# Mutating a nanobody against a four helix bundle protein

The target was a four helix bundle protein from Rhodospirillales.

Target sequence: MPRERINPKPLYETPTLQFADAEEAWFWFCRCQQLRDAGARLDNGPGDTARPCEPDDIYRTVKGLAKMRRIGGEHLRVLSRFGLRDAPPDRRCREESRAARLWDESIDRLTTALRRKAIVA

Starting nanobody, numbered sequentially along its chain: EVQLVESGGGLVQAGGSLRLSCAASGFSFSIYAMGWYRQAPGKQRVVVASIDRDGSTDYPDSVKGRFTISRDNAKNTVYLQMNSLKPEDTAVYYCAKYDLFPTEPQHWGQGTQVTVSS

Predicted complex (target, then binder):
């Protein structure tokens, strides 16, 4: 049963769209950071869909998982390498098979944390 | 091309201080973690300081409280302030570039010699 019965007046704020999962969120963070550091304008970049967070909220969530030992150094390395590549590890590639498992573990744990923050659906 | 150029090494008496600098180029400095490593003769290169993009730092117990890593993103430079130096700190010191997190170095500088005499 829905718990919320309130139909407030429309606000001037733009509605936001949650990420489908942490993989989408993490690639978005990586793209935002690469564009920012390259000096690109963000007017038409990854920001054409309003998101319920800033890019650094996703980065800090990953750091929090590491501090709580929910993910380890190998997970962080895989998140960085493949996030900056803008493509997940290929589980069918022998050289990337271990990275694909670490990626999946990282995304699973990050999805749980970001869902709790209402960043992921 | 990633380039890391260390400077500031030299000979110093035990108890003294020294400040190393690492000028970085060829990459977007502000999004990467950086570190300092050292290698004594016949030994493995080991981390002595790391700093992430947000400025969070980490040190092994052997140098904690004596060494301070810092970064200046406007100058693309990372520093290592070394105080209360001991003869066992004698080593070649290397600047290192990581990825987004300080986990495994991707690039190294050529190193700068630090010698601490008793």
């Amino acid at each position: 049963m829905p718990r919320e019965r309130i139909n407030p007046k429309p606000l001037y704020e733009t509605p936001t769209l949650q990420f489908a999962d942490a993989e989408e969120a993490w690639f978005w963070f990586c793209r935002c950071q690469q564009l920012r550091d390259a000096g690109a304008r963000l007017d038409n970049g990854p920001g054409d869909t309003a998101r319920p967070c800033e890019p650094d909220d996703i980065y800090r969530t990953v750091k929090g998982l590491a501090k709580m030992r929910r993910i380890g150094g190998e997970h962080l390395r895989v998140l960085s390498r493949f996030g900056l590549r803008d493509a997940p590890p290929d589980r069918r590639c022998r050289e990337e098979s271990r990275a694909a498992r670490l990626w999946d573990e990282s995304i699973d744990r990050l999805t749980t944390a970001l869902r709790r923050k209402a960043i992921v659906a | 091309e990633v380039q890391l150029v260390e400077s500031g090494g030299g000979l110093v008496q035990a108890g003294g201080s020294l400040r190393l600098s690492c000028a970085a180029s060829g990459f977007s400095f502000s999004i990467y973690a950086m570190g300092w490593y050292r290698q004594a003769p016949g030994k493995q290169r080991v981390v002595v300081a790391s700093i992430d993009r947000d400025g969070s730092t980490d040190y092994p117990d052997s140098v904690k409280g004596r060494f301070t890593i810092s970064r200046d993103n406007a100058k693309n430079t990372v520093y290592l302030q070394m105080n209360s130096l001991k003869p066992e700190d004698t080593a070649v010191y290397y600047c290192a570039k990581y990825d987004l997190f300080p986990t495994e170095p991707q690039h190294w500088g050529q190193g700068t010699q630090v010698t601490v005499s008793s």

Every structure and binding outcome here was computed, not measured in an experiment.

## Trial 1: Asp53 and Leu106

With aspartate in place of Arg53 and leucine in place of Gln106, the nanobody was predicted to be an inferior binder. In CDR2, Arg53 had formed a salt bridge with target Asp56 and rested against Phe29 and Tyr59. Aspartate paired with target Lys63 instead, the binder shifted, and its Asp54 and Ser56 lost that lysine. Position 106 made little contact either way, so the charge reversal seemed the likelier cause.

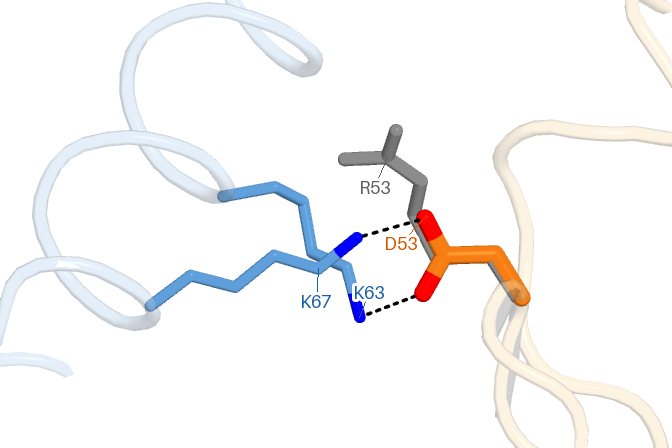
Aspartate (orange) in place of Arg53 (gray), with target Lys63 and Lys67 (blue) and the old binder overlaid on the new pose. Dashes in these pictures mark polar contacts in a single prediction; a bond that most other predictions lack is treated as absent in the text.

## Trial 2: Trp52 and Gln101

Tryptophan in place of Asp52, with glutamine in place of Phe101, was predicted to be highly detrimental relative to the parent. In CDR3, Phe101 had nestled among target Trp26, Tyr59, Val62 and Leu76. Glutamine kept only Leu76 and hydrogen-bonded to Ser80, probably leaving that hydrophobic patch poorly covered. The new tryptophan added packing but sacrificed a salt bridge to target Lys63.

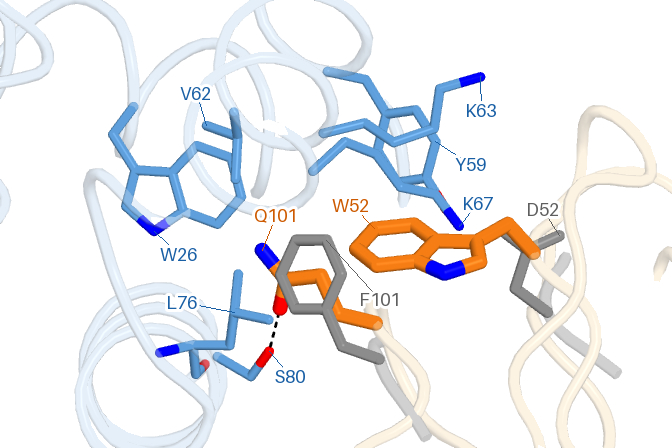
Binder mutations Trp52 and Gln101, with target Trp26, Tyr59, Lys63 and Leu76.

## Trial 3: Ile101 and Val103

The takeaway for isoleucine in place of Phe101 and valine in place of Thr103: predicted binding deteriorated. The binder moved, and Ile101 left target Tyr59, Val62 and Leu76 for a region around Phe29, Cys30 and Leu84. Position 103 traded target Gly73 for Arg77. Hydrophobic character alone apparently could not preserve the loop's fit.

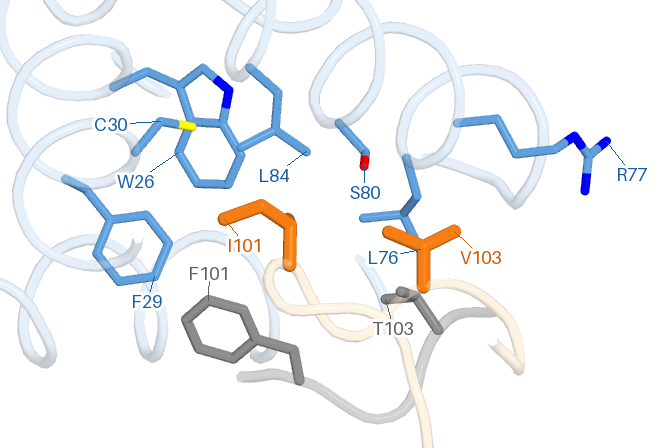
Binder mutations Ile101 and Val103, with target Trp26, Phe29 and Arg77 and the old binder overlaid on the new pose.

## Trial 4: Gly102 and Val103

The variant with glycine in place of Pro102 and valine in place of Thr103 performed worse than the parent in the predictions. Neither residue at 102 held a lasting contact, and Val103 again met target Leu76 and Arg77. CDR2, however, lost its polar links to target Lys63. Glycine may have loosened CDR3, though its effect could not be separated from valine's.

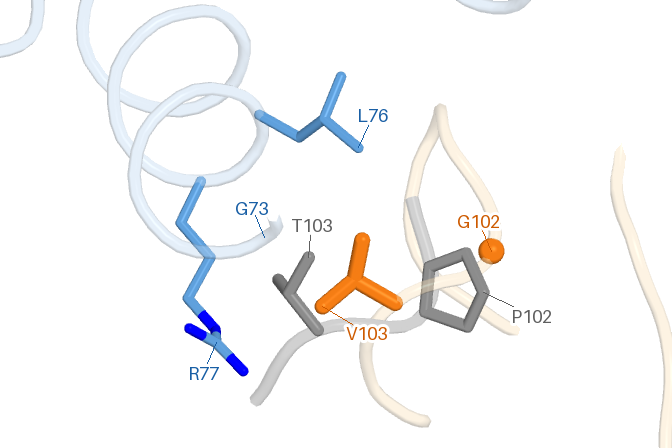
Binder mutations Gly102 and Val103, with target Gly73, Leu76 and Arg77.

## Trial 5: Leu101

With leucine in place of Phe101, the nanobody was predicted to be a superior binder and became the parent. Leucine kept the patch of target Trp26, Tyr59, Val62 and Leu76 covered. Binder Asp52 gained a hydrogen bond to target Tyr59, and binder Leu100 reached target Cys30. These adjustments perhaps outweighed the loss of some contacts with target Lys63 and Ser80.

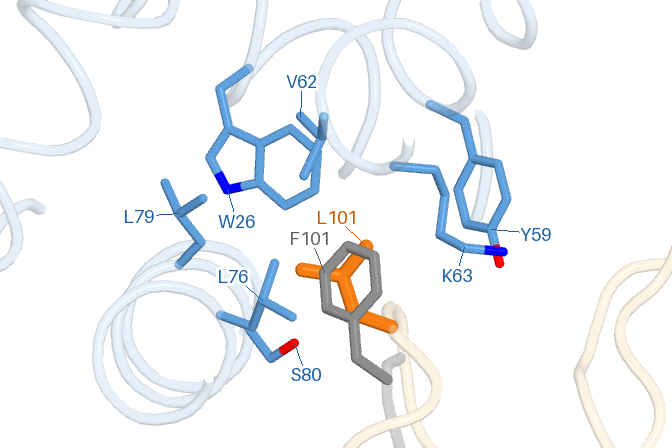
Leucine in place of Phe101, with target Trp26, Tyr59, Val62 and Leu76.

## Trial 6: Tyr53 and Glu101

Tyrosine in place of Arg53, with glutamate in place of Leu101, was expected to be severely detrimental to binding. No reliable bound arrangement emerged, so the new contacts were unknown. Plausibly, removing the salt bridge to target Asp56 while offering a charge to a hydrophobic patch was too costly.

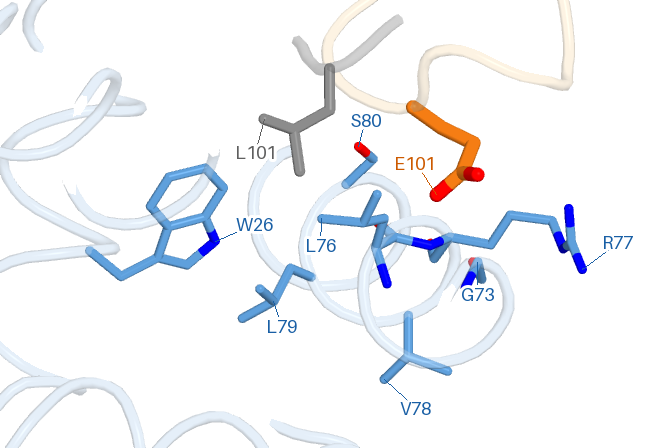
Glutamate in place of Leu101, overlaid on the parent's pose, with target Trp26, Leu76 and Ser80.

## Trial 7: His28 and Leu102

For histidine in place of Ser28 and leucine in place of Pro102, the takeaway was that modelled binding deteriorated sharply. In CDR1, Ser28 had made a backbone hydrogen bond to target Asp37, which histidine only grazed. Leu102 met target Tyr59, but its CDR3 neighbours lost target Ser80 and Leu76, hinting that proline had helped shape the loop.

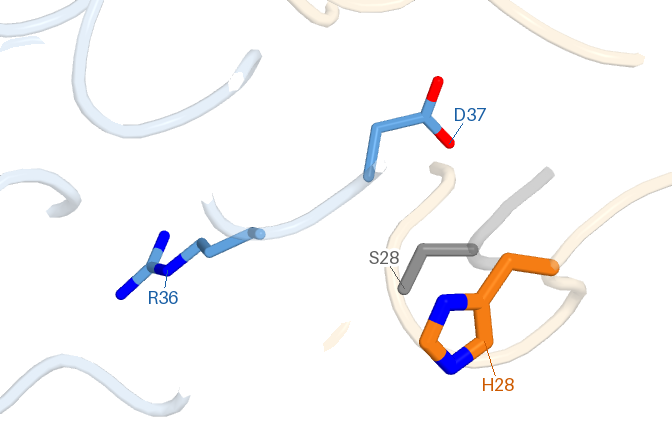
Histidine in place of Ser28, with target Arg36 and Asp37.

## Trial 8: Ile100 and Phe101

The variant with isoleucine in place of Leu100 and phenylalanine in place of Leu101 was predicted to outperform the parent, and was carried forward. Leu100 had lain against target Cys30, Gln33, Ser80, Gly83 and Leu84. Isoleucine kept Leu84 and engaged the target's aromatic Trp26, Phe29 and Tyr59, plausibly a snugger hydrophobic fit. Phe101 covered its old patch plus target Lys63. With that reversion, Ile100 alone accounted for the gain over the starting design.

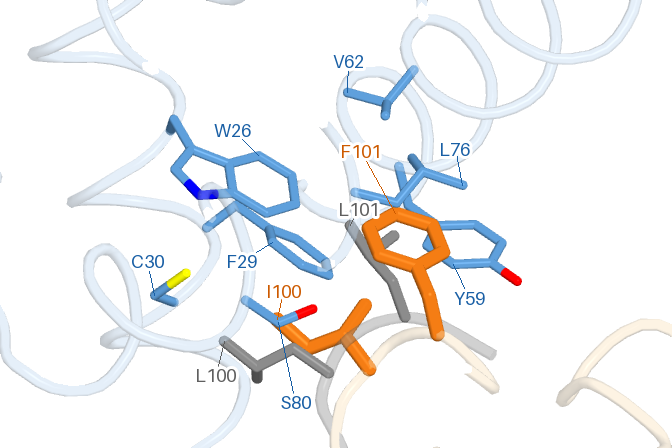
Binder mutations Ile100 and Phe101, with target Trp26, Phe29, Tyr59 and Leu76.

## Trial 9: Asp28 and Tyr101

With aspartate in place of Ser28 and tyrosine in place of Phe101, the model indicated an inferior binder. Asp28 kept the backbone bond to target Asp37 and added a salt bridge to Arg36. However, position 101 lost target Trp26 and binder Ile100 lost target Tyr59, which may have cost more than the new charge pair offered.

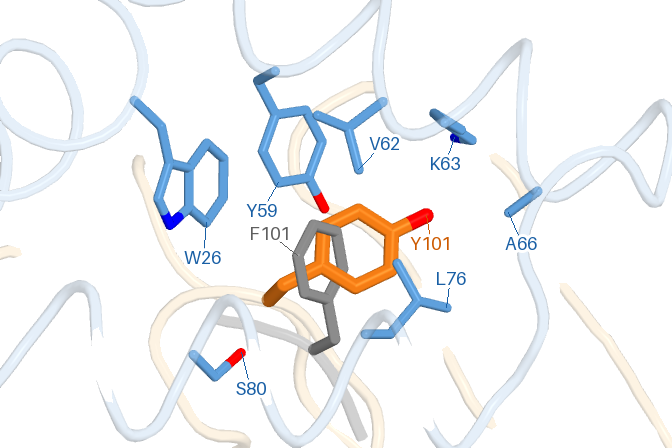
Tyrosine in place of Phe101, with target Trp26, Tyr59, Val62 and Leu76.

## Trial 10: Gly32 and Asn56

Glycine in place of Tyr32, with asparagine in place of Ser56, was predicted to be beneficial, and both mutations joined the parent. Tyr32 in CDR1 had leaned on and hydrogen-bonded to target Asp37, while Ser56 in CDR2 had merely brushed target Lys63. Neither replacement made a persistent contact, so the contacts did not explain the gain.

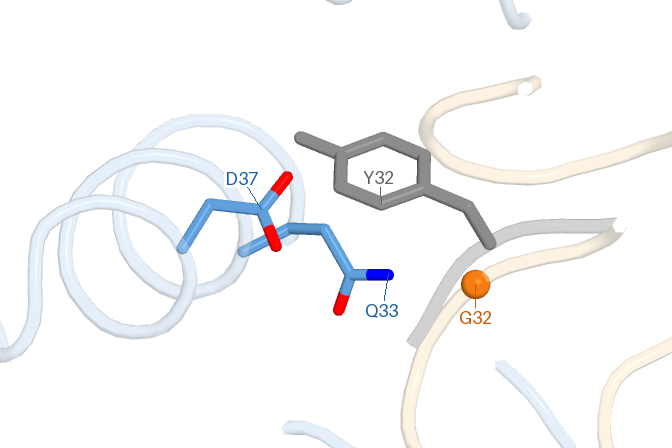
Glycine in place of Tyr32, with target Gln33 and Asp37.

## Trial 11: Asn101 and Asp103

The verdict on asparagine in place of Phe101 and aspartate in place of Thr103: predicted binding fell steeply. Both new residues touched only target Leu76, giving up Trp26, Tyr59, Val62, Lys63 and Arg77. The binder shifted, and its Asp52 lost the salt bridge to target Lys63. Small polar groups seemed poor substitutes on this largely nonpolar surface.

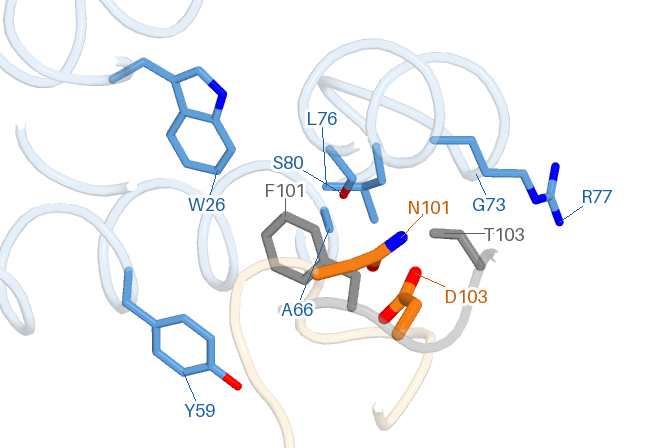
Binder mutations Asn101 and Asp103, with target Trp26, Tyr59, Leu76 and Arg77.

## Trial 12: Leu99 and Val101

The variant with leucine in place of Asp99 and valine in place of Phe101 fared worse than the parent in the model. Leu99 removed a negative charge near target Asp37, kept a backbone bond to Gln33 and added packing. Valine, though, reached only target Leu76, suggesting it was too short to span phenylalanine's patch.

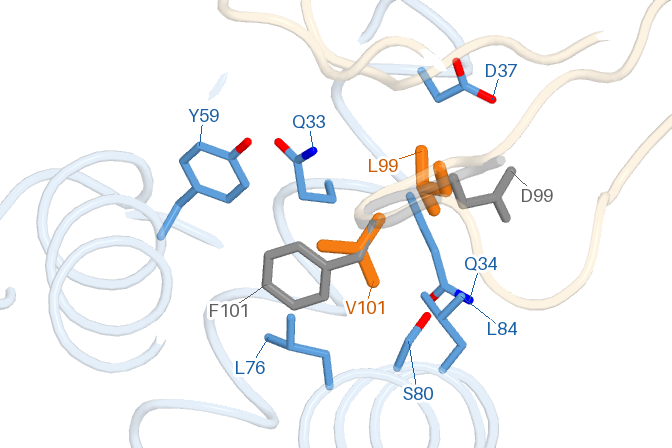
Binder mutations Leu99 and Val101, with target Gln33, Asp37, Leu76 and Leu84.

## Trial 13: Asn52 and Tyr101

With asparagine in place of Asp52 and tyrosine in place of Phe101, the nanobody was predicted to be an equivalent binder, and the parent stayed. Position 52 lost its salt bridge to target Lys63, but binder Asp54 and Asn56 picked up that lysine. This time Tyr101 kept target Trp26 and hydrogen-bonded to the backbone of Tyr59, so tyrosine's fit appeared to depend on its surroundings.

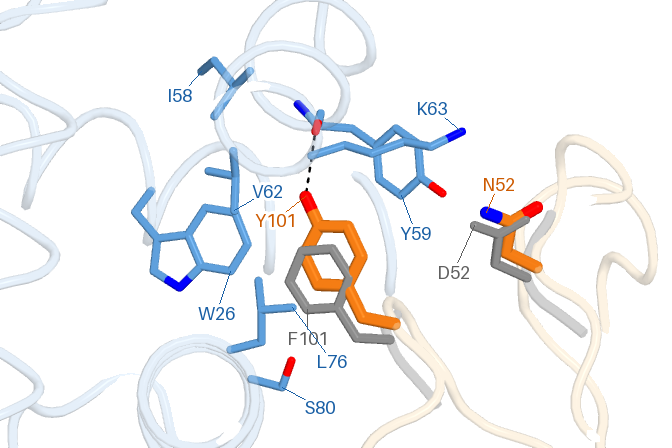
Binder mutations Asn52 and Tyr101, with target Trp26, Tyr59 and Lys63.

## Trial 14: Thr28 and Tyr31

Threonine in place of Ser28, with tyrosine in place of Ile31, was computed to be neutral for binding, and neither was kept. Position 28 exchanged its hydrogen bond to target Asp37 for one to the backbone of Arg36. Tyr31 lost packing against target Gln33 but preserved the backbone bond to it and the contact with Arg36, apparently an even trade overall.

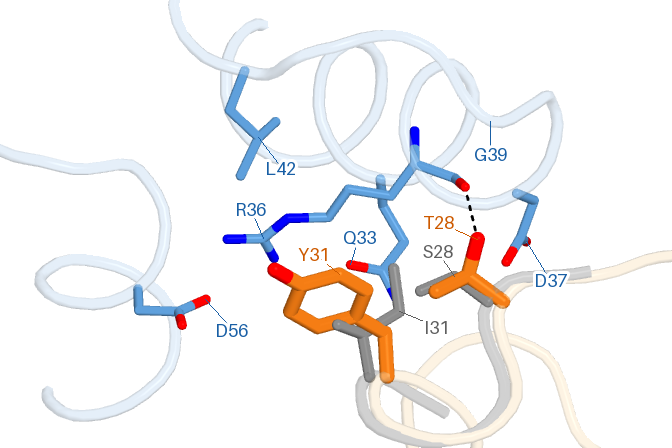
Binder mutations Thr28 and Tyr31, with target Gln33, Arg36 and Asp37.

## Trial 15: Tyr53 and Met100

The takeaway for tyrosine in place of Arg53 and methionine in place of Ile100: computed binding deteriorated greatly. Methionine still reached target Trp26, Phe29 and Leu84. Tyrosine only skimmed the surface and could not form the salt bridge to target Asp56, making it the stronger suspect. CDR1 also lost contacts with target Arg36 and Asp37.

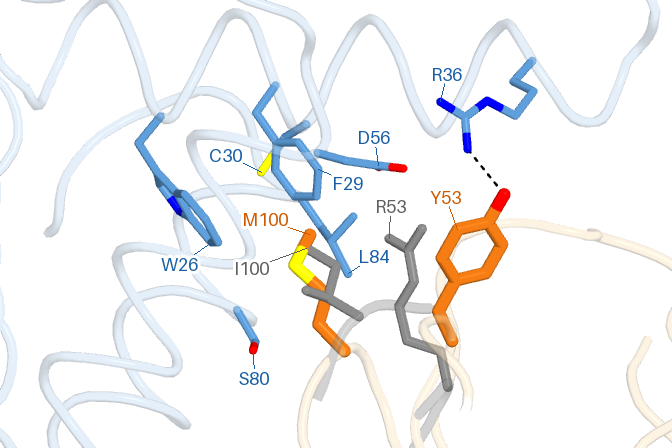
Binder mutations Tyr53 and Met100, with target Trp26, Phe29, Asp56 and Leu84.

## Trial 16: Asn53 and Val104

The variant with asparagine in place of Arg53 and valine in place of Glu104 was predicted to perform far worse than the parent. Valine lay against target Arg77 as glutamate had, though without the complementary charge. Asn53 hydrogen-bonded to target Tyr59 but left Asp56, and CDR1 again lost contacts. Losing either charge could have contributed.

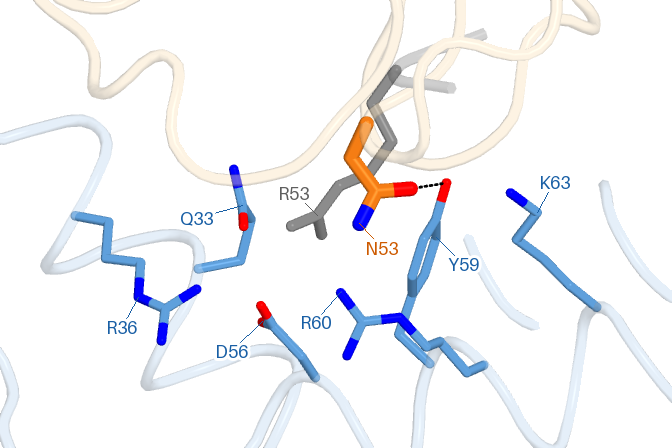
Asparagine in place of Arg53, with target Asp56, Tyr59 and Arg60.

## Trial 17: Tyr31

With only tyrosine in place of Ile31, the model indicated an equivalent binder, leaving the parent unchanged. The backbone bond to target Gln33 and the packing against Arg36 both survived. A bond made through the backbone can tolerate different side chains, which may explain why the larger ring mattered so little.

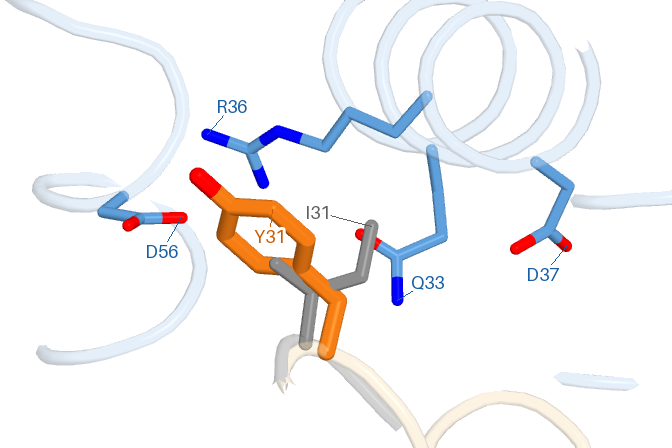
Tyrosine in place of Ile31, with target Gln33, Arg36 and Asp37.

## Trial 18: Leu101

Leucine in place of Phe101 was predicted to be detrimental relative to this parent. It kept target Trp26, Tyr59 and Leu76 but lost Val62 and Lys63, while binder Ile100 slipped off target Tyr59. The same mutation had helped beside Leu100 in trial 5. Binder positions 100 and 101 therefore probably worked as a pair, although the parents also differed at 32 and 56.

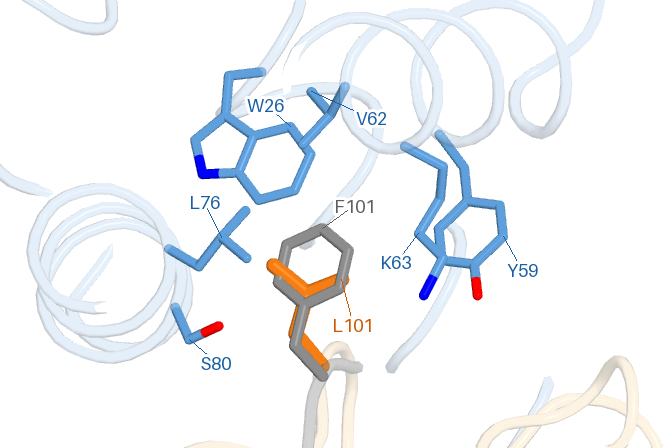
Leucine in place of Phe101, with target Trp26, Tyr59, Val62 and Lys63.

## The final design

The best design came from trial 10 and was predicted to bind far better than the start, with a confidently modelled interface. It carried glycine in place of Tyr32, asparagine in place of Ser56 and isoleucine in place of Leu100.

Final sequence: EVQLVESGGGLVQAGGSLRLSCAASGFSFSIGAMGWYRQAPGKQRVVVASIDRDGNTDYPDSVKGRFTISRDNAKNTVYLQMNSLKPEDTAVYYCAKYDIFPTEPQHWGQGTQVTVSS

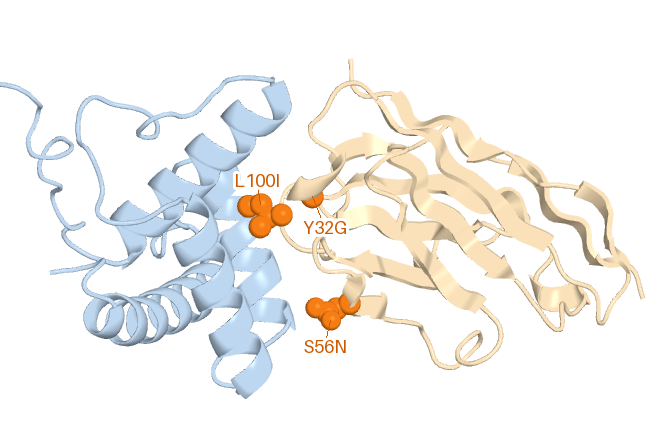
The final complex, with the target pale blue, the binder pale orange and side chains that differ from the start as orange spheres.

## What this target wants from a binder

The predictions favored a hydrophobic pair in CDR3: isoleucine at 100 against target Trp26, Phe29, Tyr59 and Leu84, and phenylalanine at 101 against target Trp26, Tyr59, Val62 and Leu76. Leucine or tyrosine served at 101 only in some backgrounds.

Around that core, they favored arginine at binder position 53, facing target Asp56, and an acidic CDR2 partner for target Lys63. Binder Asp54 and Lys97 added salt bridges to target Arg60 and Asp37, while binder Thr103 and Glu104 rested on target Arg77. In CDR1, positions 28 and 31 supplied backbone hydrogen bonds and tolerated threonine and tyrosine, respectively.

The predictions disfavored designs that replaced binder Arg53, Pro102 or Thr103, or put a charged, amide or beta-branched side chain at 101. Those mutations always came with a second change, so each warning rested on a recurring pattern rather than an isolated test.